Side-chain changes in a minibinder against Streptomyces chorismate mutase

The surface of Streptomyces chorismate mutase covered by the binder was a mostly helical patch, with leucines and methionines in the middle and an arginine-bearing loop at one end. The binder, a 65-residue miniprotein, lay across it with its first and third helices. Nothing was measured in the laboratory, and every structure and outcome below was a computer prediction.

Target sequence: MTTTQSTRTSPTAAATAAPDTATARIAGARQRIDDLDARIVALIKERMSASDEIQQIRITDGGRRVDLAREMDILRHYGDALGRERGTRLAMTLLELCRGTGCR

Starting binder sequence: SAEAEGEVQLARSFTRIISAVLAGELPPEDQEARVDEALADHSGLDPDDLAEGRRALLALLRELN

Co-folded model of the target and the binder:
Amino acid sequence: MTTTQSTRTSPTAAATAAPDTATARIAGARQRIDDLDARIVALIKERMSASDEIQQIRITDGGRRVDLAREMDILRHYGDALGRERGTRLAMTLLELCRGTGCR
Amino acid sequence: SAEAEGEVQLARSFTRIISAVLAGELPPEDQEARVDEALADHSGLDPDDLAEGRRALLALLRELN
């Protein structure tokens, strides 16, 4: 790490600048994470709405069944992308949310 | 409808089986029997859907092992 060009200030200011720089970078990364989390929640809600729409169509069209093979493919997709154990567990929770209370 | 409830309950049974495998609580030699037990509890559902679900679940479990 080279902070020499930013250190025309006193040695005390240079030492303070180094901790301040890391603090500022962490704060920026946290802001990006907060934005990502808001987008993730919005996408989950969109997925819940799409799942509800499919269920309403199936009820109207004579009660077609939940496509369990498709759900297994979704679990496989998440496991492949995010890690077998934790990705699969995340997807199982997501599918339960989309099937559960309020989904028809 | 009773069919929709059955489908949701079978999906939950699949979730429980997968969770047990991920936790190391259901060894490979017992997995097929546990899957077939869950399917038998829902034998009133469409047999083709049950067969397709069985195939897909066992394929997933093989990858988790």

In the starting model, binder F14, T15, I18, A56, L57 and L60 rested on the nonpolar patch formed by target L68, M72, L75 and M92. Around it, binder E7, R12 and E63 formed salt bridges with target R65, E96 and R76, respectively. A script chose the mutations, all in the binder. Each variant was built on and compared with the parent sequence, meaning the best design up to that point.

Variant 1. When the binder underwent L57F and E63N, its complex with the target was predicted to form less readily. F57 lay against target M72, as the leucine had. N63 kept a backbone hydrogen bond with target R84 and removed a negative charge near target D80, but lost the packing and salt bridge with target R76. The two effects could not be separated, and neither mutation was kept.

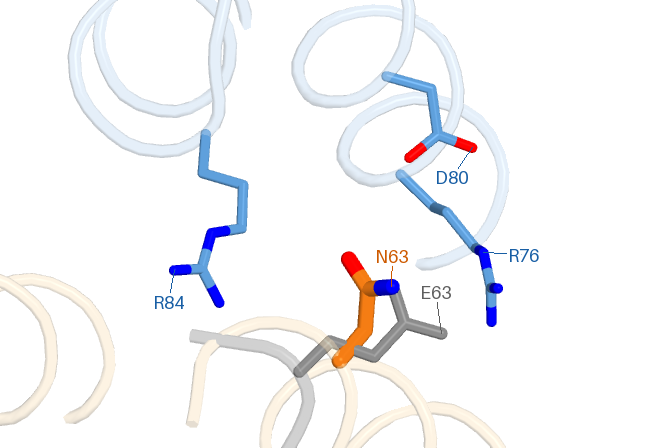
E63N beside target R76, D80 and R84, with the old side chain in gray, the new one in orange and target residues in blue. Throughout, dashed lines are the polar contacts of just the one model drawn; only those that persist from model to model count as bonds in the text.

Variant 2. The model indicated that L22R greatly weakened the interface. Binder L22, on helix 1, had nestled against target E85, T88 and R89, whereas the arginine variant could not be placed on the target with confidence. A long, positively charged side chain was plausibly a poor fit for a snug site beside target R89, although no reliable structure showed this. The parent sequence was retained.

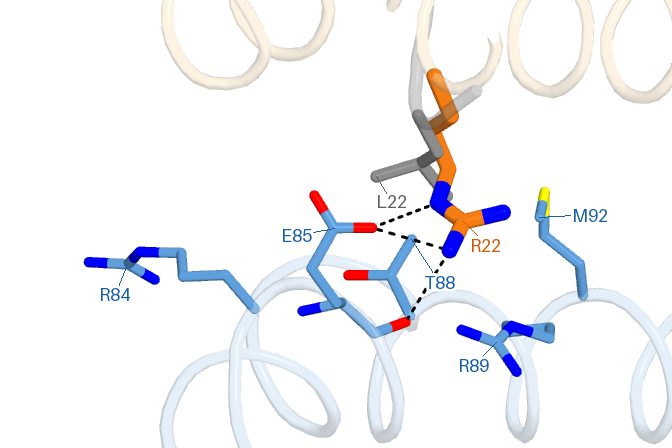
L22R with target R84, E85, T88, R89 and M92.

Variant 3. With G44D, the binder was predicted to hold the target about as firmly as before. This position lay in a binder loop, and neither glycine nor aspartate made steady contact with the target, so the added charge had no evident partner. The mutation was not carried forward.

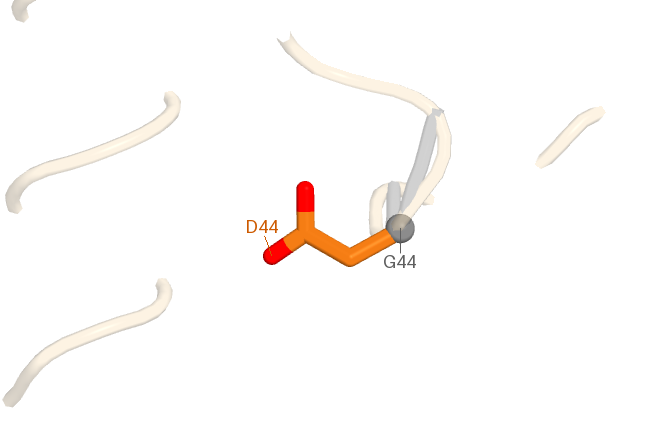
G44D, with no target residue near enough to be drawn.

Variant 4. When the binder underwent A4D and T15F, both on helix 1, the complex was expected to form far more readily. Binder A4 had made no steady contact, whereas D4 lay against target R65, a suitable neighbor for an acid. Binder T15 had reached only target M92, while F15 also covered target L95 and E96. An aromatic ring can bury much more nonpolar surface than threonine, but this variant alone could not divide the credit. Binder E52 also gained a salt bridge with target R64. The double mutant became the parent sequence.

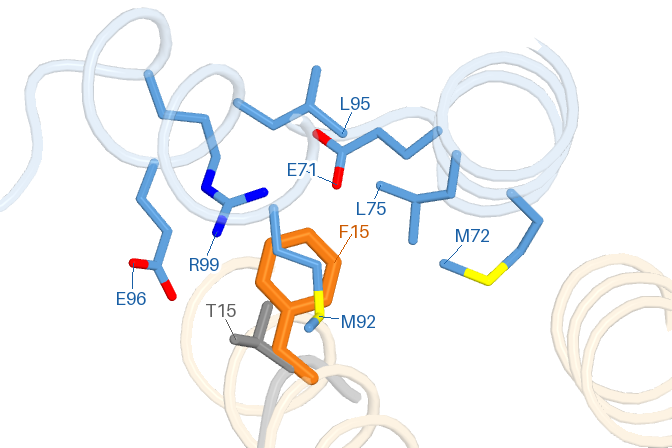
T15F with target E71, M72, L75, M92, L95, E96 and R99.

Variant 5. According to the model, A59K left the interface about as strong as it had been. The alanine on helix 3 had no steady partner, and the lysine reached target R76, bringing like charges together. The added packing and the repulsion may have offset each other, or both may have been unimportant. A59 was retained.

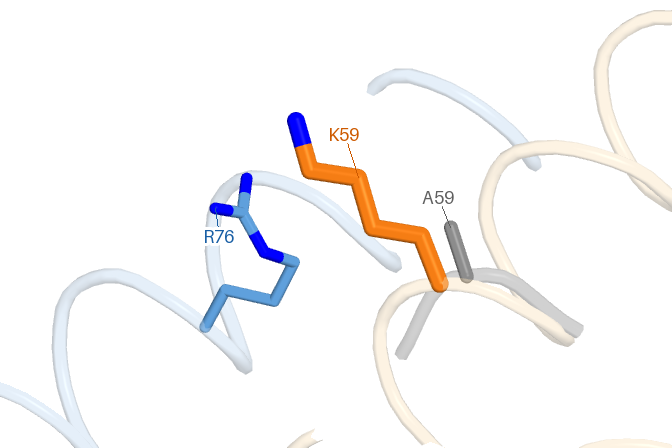
A59K beside target R76.

Variant 6. With E52F, the binder was predicted to hold the target less firmly. Binder E52, on helix 3, had formed a salt bridge with target R64 and rested on target A69, despite the like charge of nearby target D67. The phenylalanine only grazed A69, and binder V8 lost contact with target R65. The ring appeared to give up a polar interaction without finding a surface to cover in return, and it was not kept.

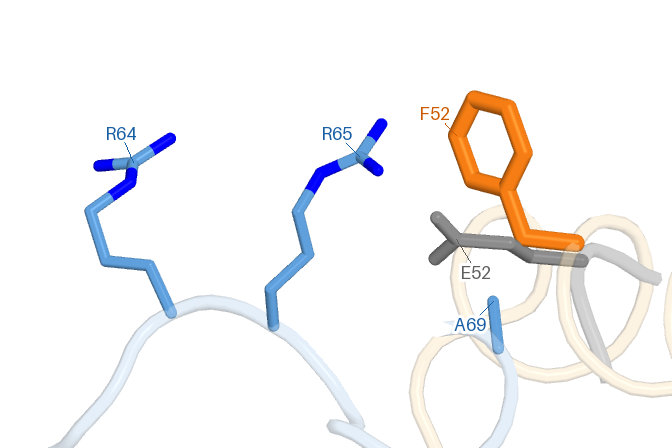
E52F with target R64, R65 and A69.

Variant 7. When the binder underwent L57M, the complex was expected to form about as readily. Methionine sat against target M72 just as leucine had, consistent with their similar size and nonpolar character. The parent sequence was unchanged.

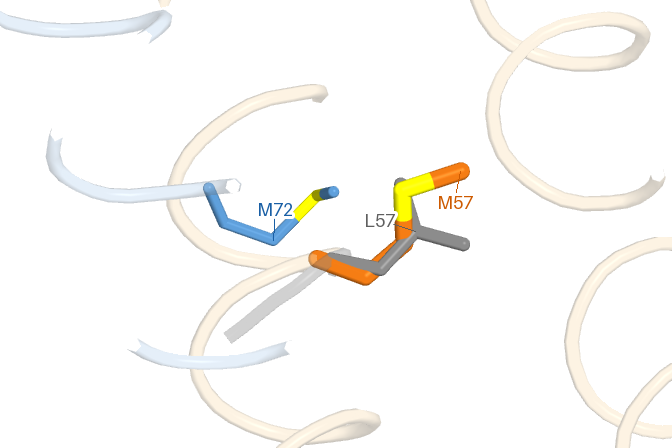
L57M beside target M72.

Variant 8. In the model, E7Q left the strength of the interface essentially intact. Like the glutamate, Q7 lay along target R64 and V66 and hydrogen-bonded to the backbone of target R65 and V66. Such bonds need a polar group but no charge, which probably explained why the amide served equally well. Binder E63 lost its salt bridge with target R76 at no evident cost. E7 was retained.

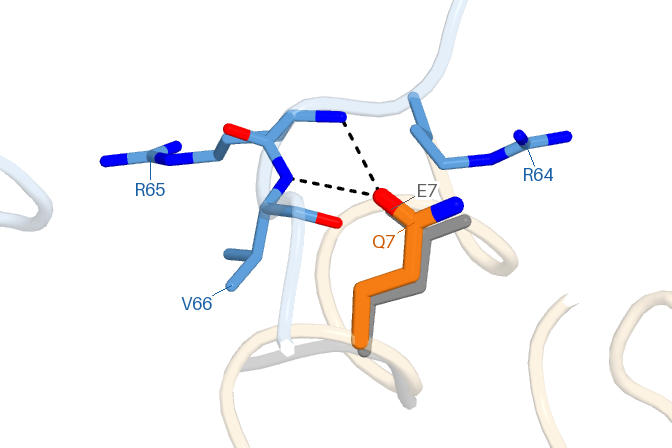
E7Q with target R64, R65 and V66.

Variant 9. With A59I and E63L, the binder was predicted to hold the target about as firmly. I59 only brushed target R76. L63 still packed against that arginine, but gave up the salt bridge to it, the hydrogen bond with target R84 and the unfavorable charge near target D80. The polar contacts at this end of helix 3 therefore seemed to add little on balance. Neither mutation was kept.

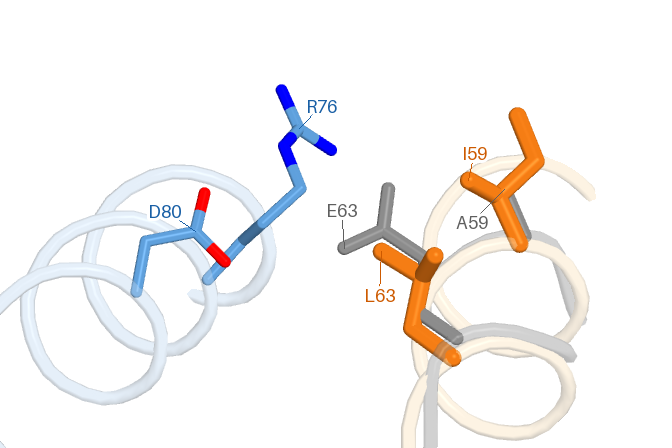
E63L and A59I with target R76 and D80.

Variant 10. When the binder underwent F15V, the complex was predicted to form far less readily. Valine touched only target M92, much like the original threonine, and no longer reached target L95 or E96. The salt bridge from binder E52 to target R64 also disappeared. Because binder D4 was still present, this variant isolated position 15 and suggested that the reach of the ring mattered, a small nonpolar side chain being insufficient. F15 was retained.

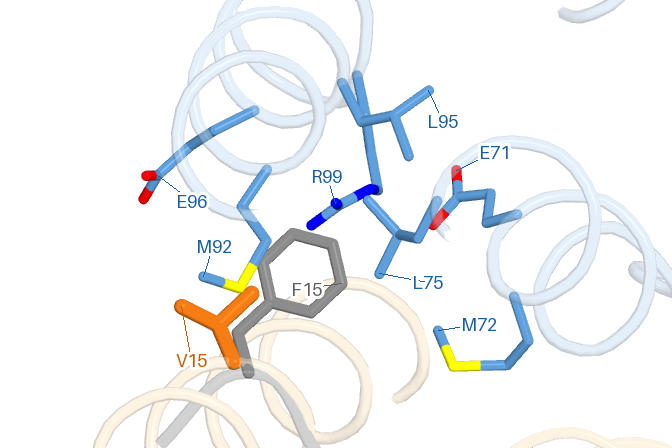
F15V with target E71, M72, L75, M92, L95, E96 and R99.

Variant 11. The model indicated that E63D left the interface about as strong. The shorter acid kept the salt bridge with target R76, but lost the packing against it and the hydrogen bond with target R84. The backbone of binder A59 gained a hydrogen bond with R76. Position 63 again appeared tolerant, and the parent sequence stood.

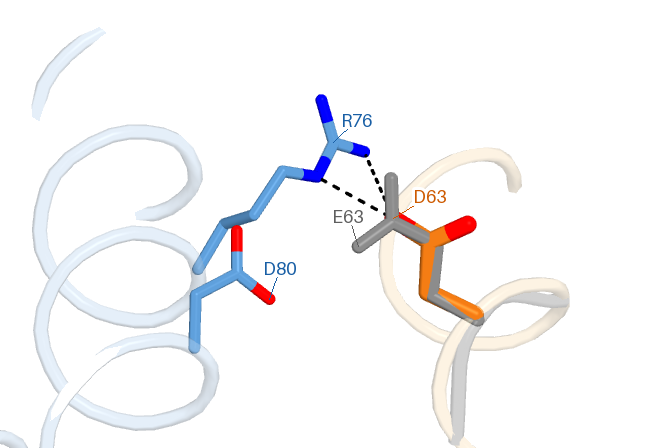
E63D with target R76 and D80.

Variant 12. With L60R and E63D, the binder was expected to hold the target about as firmly. Binder L60 had rested on target L75 and R76, whereas R60 lay along target M72 and R76 and hydrogen-bonded to target T88. D63 made only glancing contact with target R76 and R84, and binder F14 left target M72. The long aliphatic stem of arginine may have stood in for leucine while its tip found a polar partner. The pair was not carried forward.

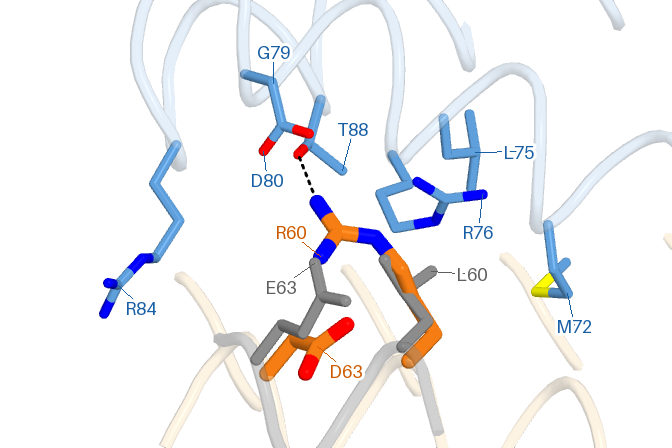
L60R and E63D with target M72, L75, R76, G79, D80, R84 and T88.

Variant 13. When the binder underwent F15R and L57I, the complex was predicted to form far less readily. R15 made a salt bridge with target E96, but sat near the like charge of target R99 and lost the ring's packing on target M92, L95 and E96. I57 kept the contact with target M72. Given variant 10, loss of the ring was the likelier cause, although L57I was not tested alone. Both mutations were discarded.

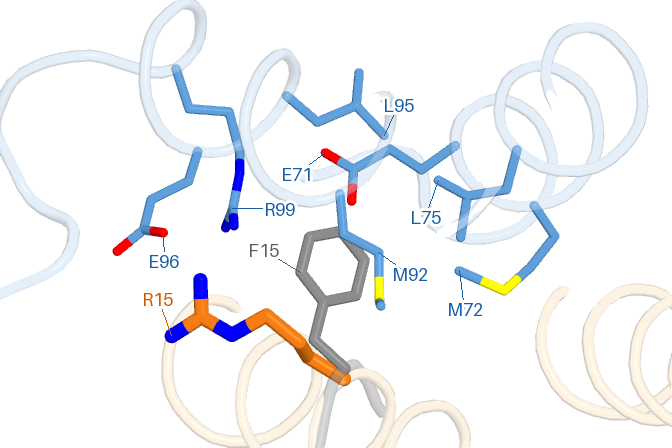
F15R with target E71, M72, L75, M92, L95, E96 and R99.

Variant 14. According to the model, A33R left the interface intact. This position on helix 2 made no steady contact with the target as either alanine or arginine, so little change was unsurprising. The parent sequence was retained.

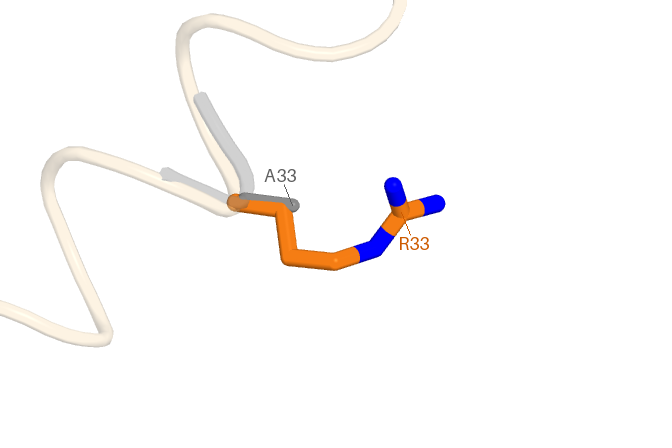
A33R, with no target residue close enough to be shown.

Variant 15. With L22I, the binder was predicted to hold the target about as firmly. Isoleucine met the same target residues as leucine, namely E85, T88 and R89. The site thus seemed to accept either branching pattern in a nonpolar side chain of this size. L22 was kept.

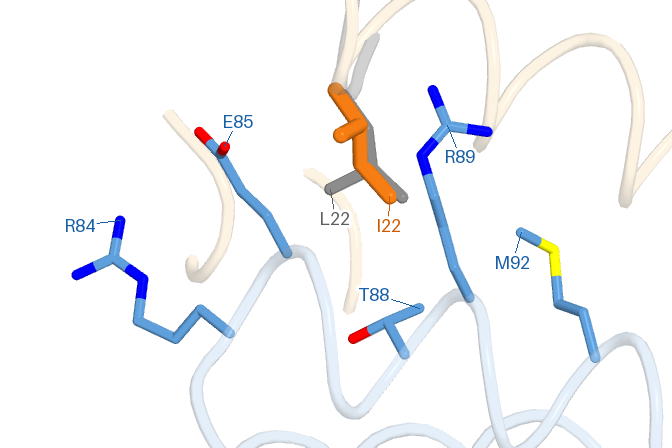
L22I with target R84, E85, T88, R89 and M92.

Variant 16. When the binder underwent L22Y, the complex was expected to form less readily. The tyrosine packed against target R84, E85 and T88 and hydrogen-bonded to T88 and the backbone of R84, but no longer touched target R89. Binder F15 gained contact with target L75, while binder I18 lost target M72. The larger ring may have shifted helix 1 at a cost that the new hydrogen bonds did not repay. It was not kept.

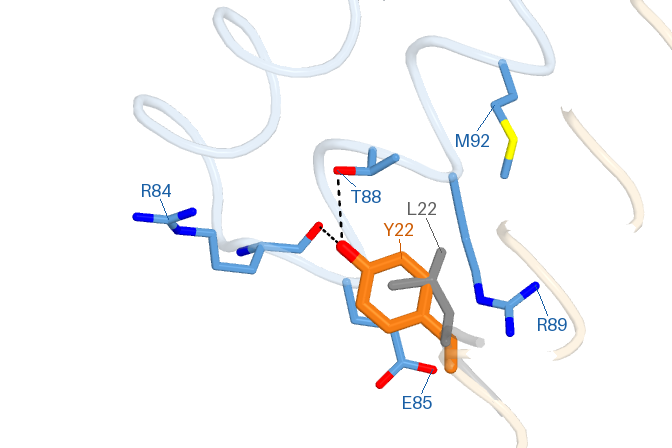
L22Y with target R84, E85, T88, R89 and M92.

Variant 17. In the model, A59L left the interface about as strong. Leucine reached target R76, which alanine had not, this time without adding a charge. Together with the lysine and isoleucine variants, this suggested that extra contact from position 59 was worth little. The parent sequence was unchanged.

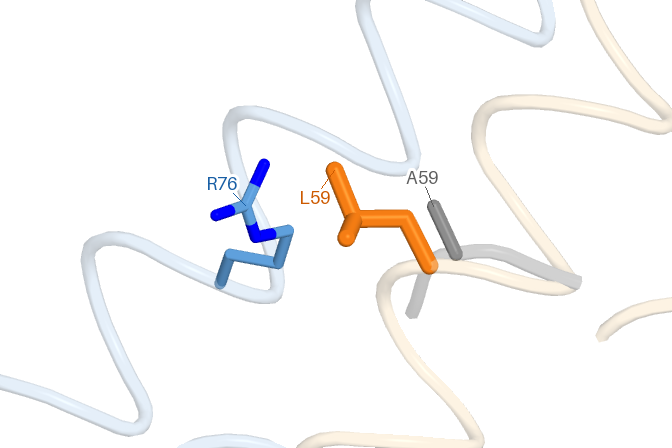
A59L beside target R76.

Variant 18. With A56T and L60E, the binder was predicted to hold the target less firmly. T56 kept the alanine's contacts with target A69 and M72. E60 left target L75, touched target M72 and formed a salt bridge with target R76, while binder E63 lost its own bridge to that arginine. Binder F14 and L57 both came away from M72. A carboxylate on a shorter stem than arginine's may have suited the nonpolar patch poorly, or the threonine may have crowded it. Neither mutation was kept.

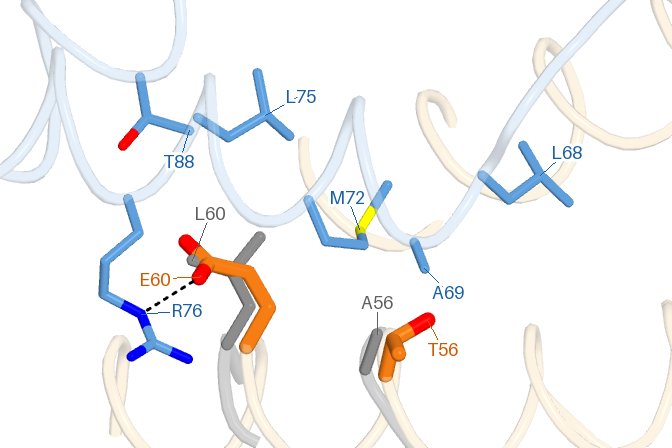
L60E and A56T with target L68, A69, M72, L75, R76 and T88.

Variant 19. When the binder underwent D49Y, the complex was predicted to form more readily. Binder D49, on helix 3, had packed against target R64 and formed a salt bridge with it. The tyrosine kept that packing, extended onto target L68 and hydrogen-bonded to the backbone of target V66. Binder E7 gained a salt bridge with R64 and binder D46 moved against it, while the bridges from binder E52 and E63 were lost. Tyrosine probably suited this junction of loop and helix by offering both a nonpolar ring and a hydroxyl. The mutation was carried forward.

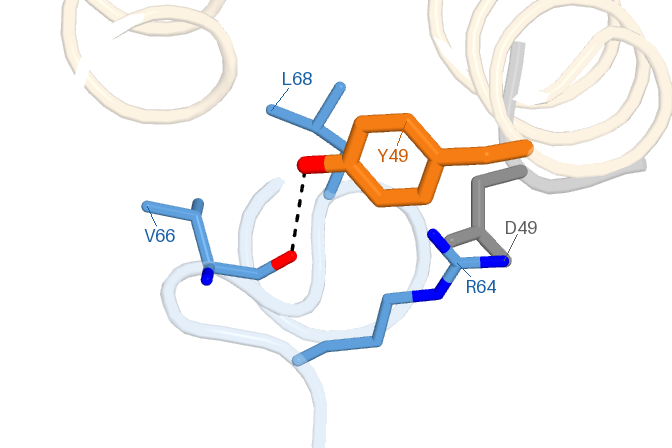
D49Y with target R64, V66 and L68.

The best design overall was variant 19, which combined A4D, T15F and D49Y. It was predicted to bind far better than the starting design, and its interface was modelled with confidence.

Final binder sequence: SAEDEGEVQLARSFFRIISAVLAGELPPEDQEARVDEALADHSGLDPDYLAEGRRALLALLRELN

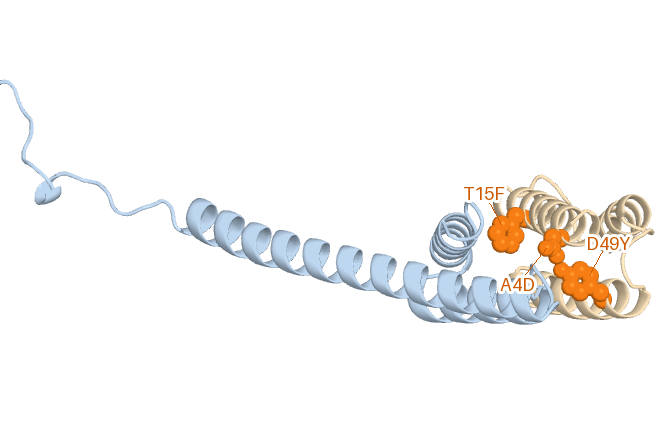
The whole final complex, with the target in pale blue, the binder in pale orange and the side chains that differ from the start as orange spheres.

Taken together, the predictions favored nonpolar coverage of the middle of the site. The clearest preference was for phenylalanine at binder position 15, spanning target M92, L95 and E96, where valine and, in a double mutant, arginine fared far worse. Binder position 22 favored leucine or isoleucine against target E85, T88 and R89, and disfavored tyrosine and especially arginine. Binder L10, F14, I18, A56, L57 and L60 completed the cover over target L68, M72, L75 and M92, although the first three were never varied. Position 57 accepted methionine and position 60 arginine, while the pairs L57F with E63N and A56T with L60E were unfavorable.

At the target loop, the predictions favored tyrosine at binder position 49, reaching target R64, L68 and the V66 backbone. Glutamate or glutamine at position 7 supplied further hydrogen bonds to the loop backbone, and position 52 favored glutamate over phenylalanine. Binder D4 lay against target R65, but its own contribution was never isolated. Little was predicted to come from changing binder positions 33, 44, 59 or 63, or from trading nonpolar packing for a salt bridge or hydrogen bond.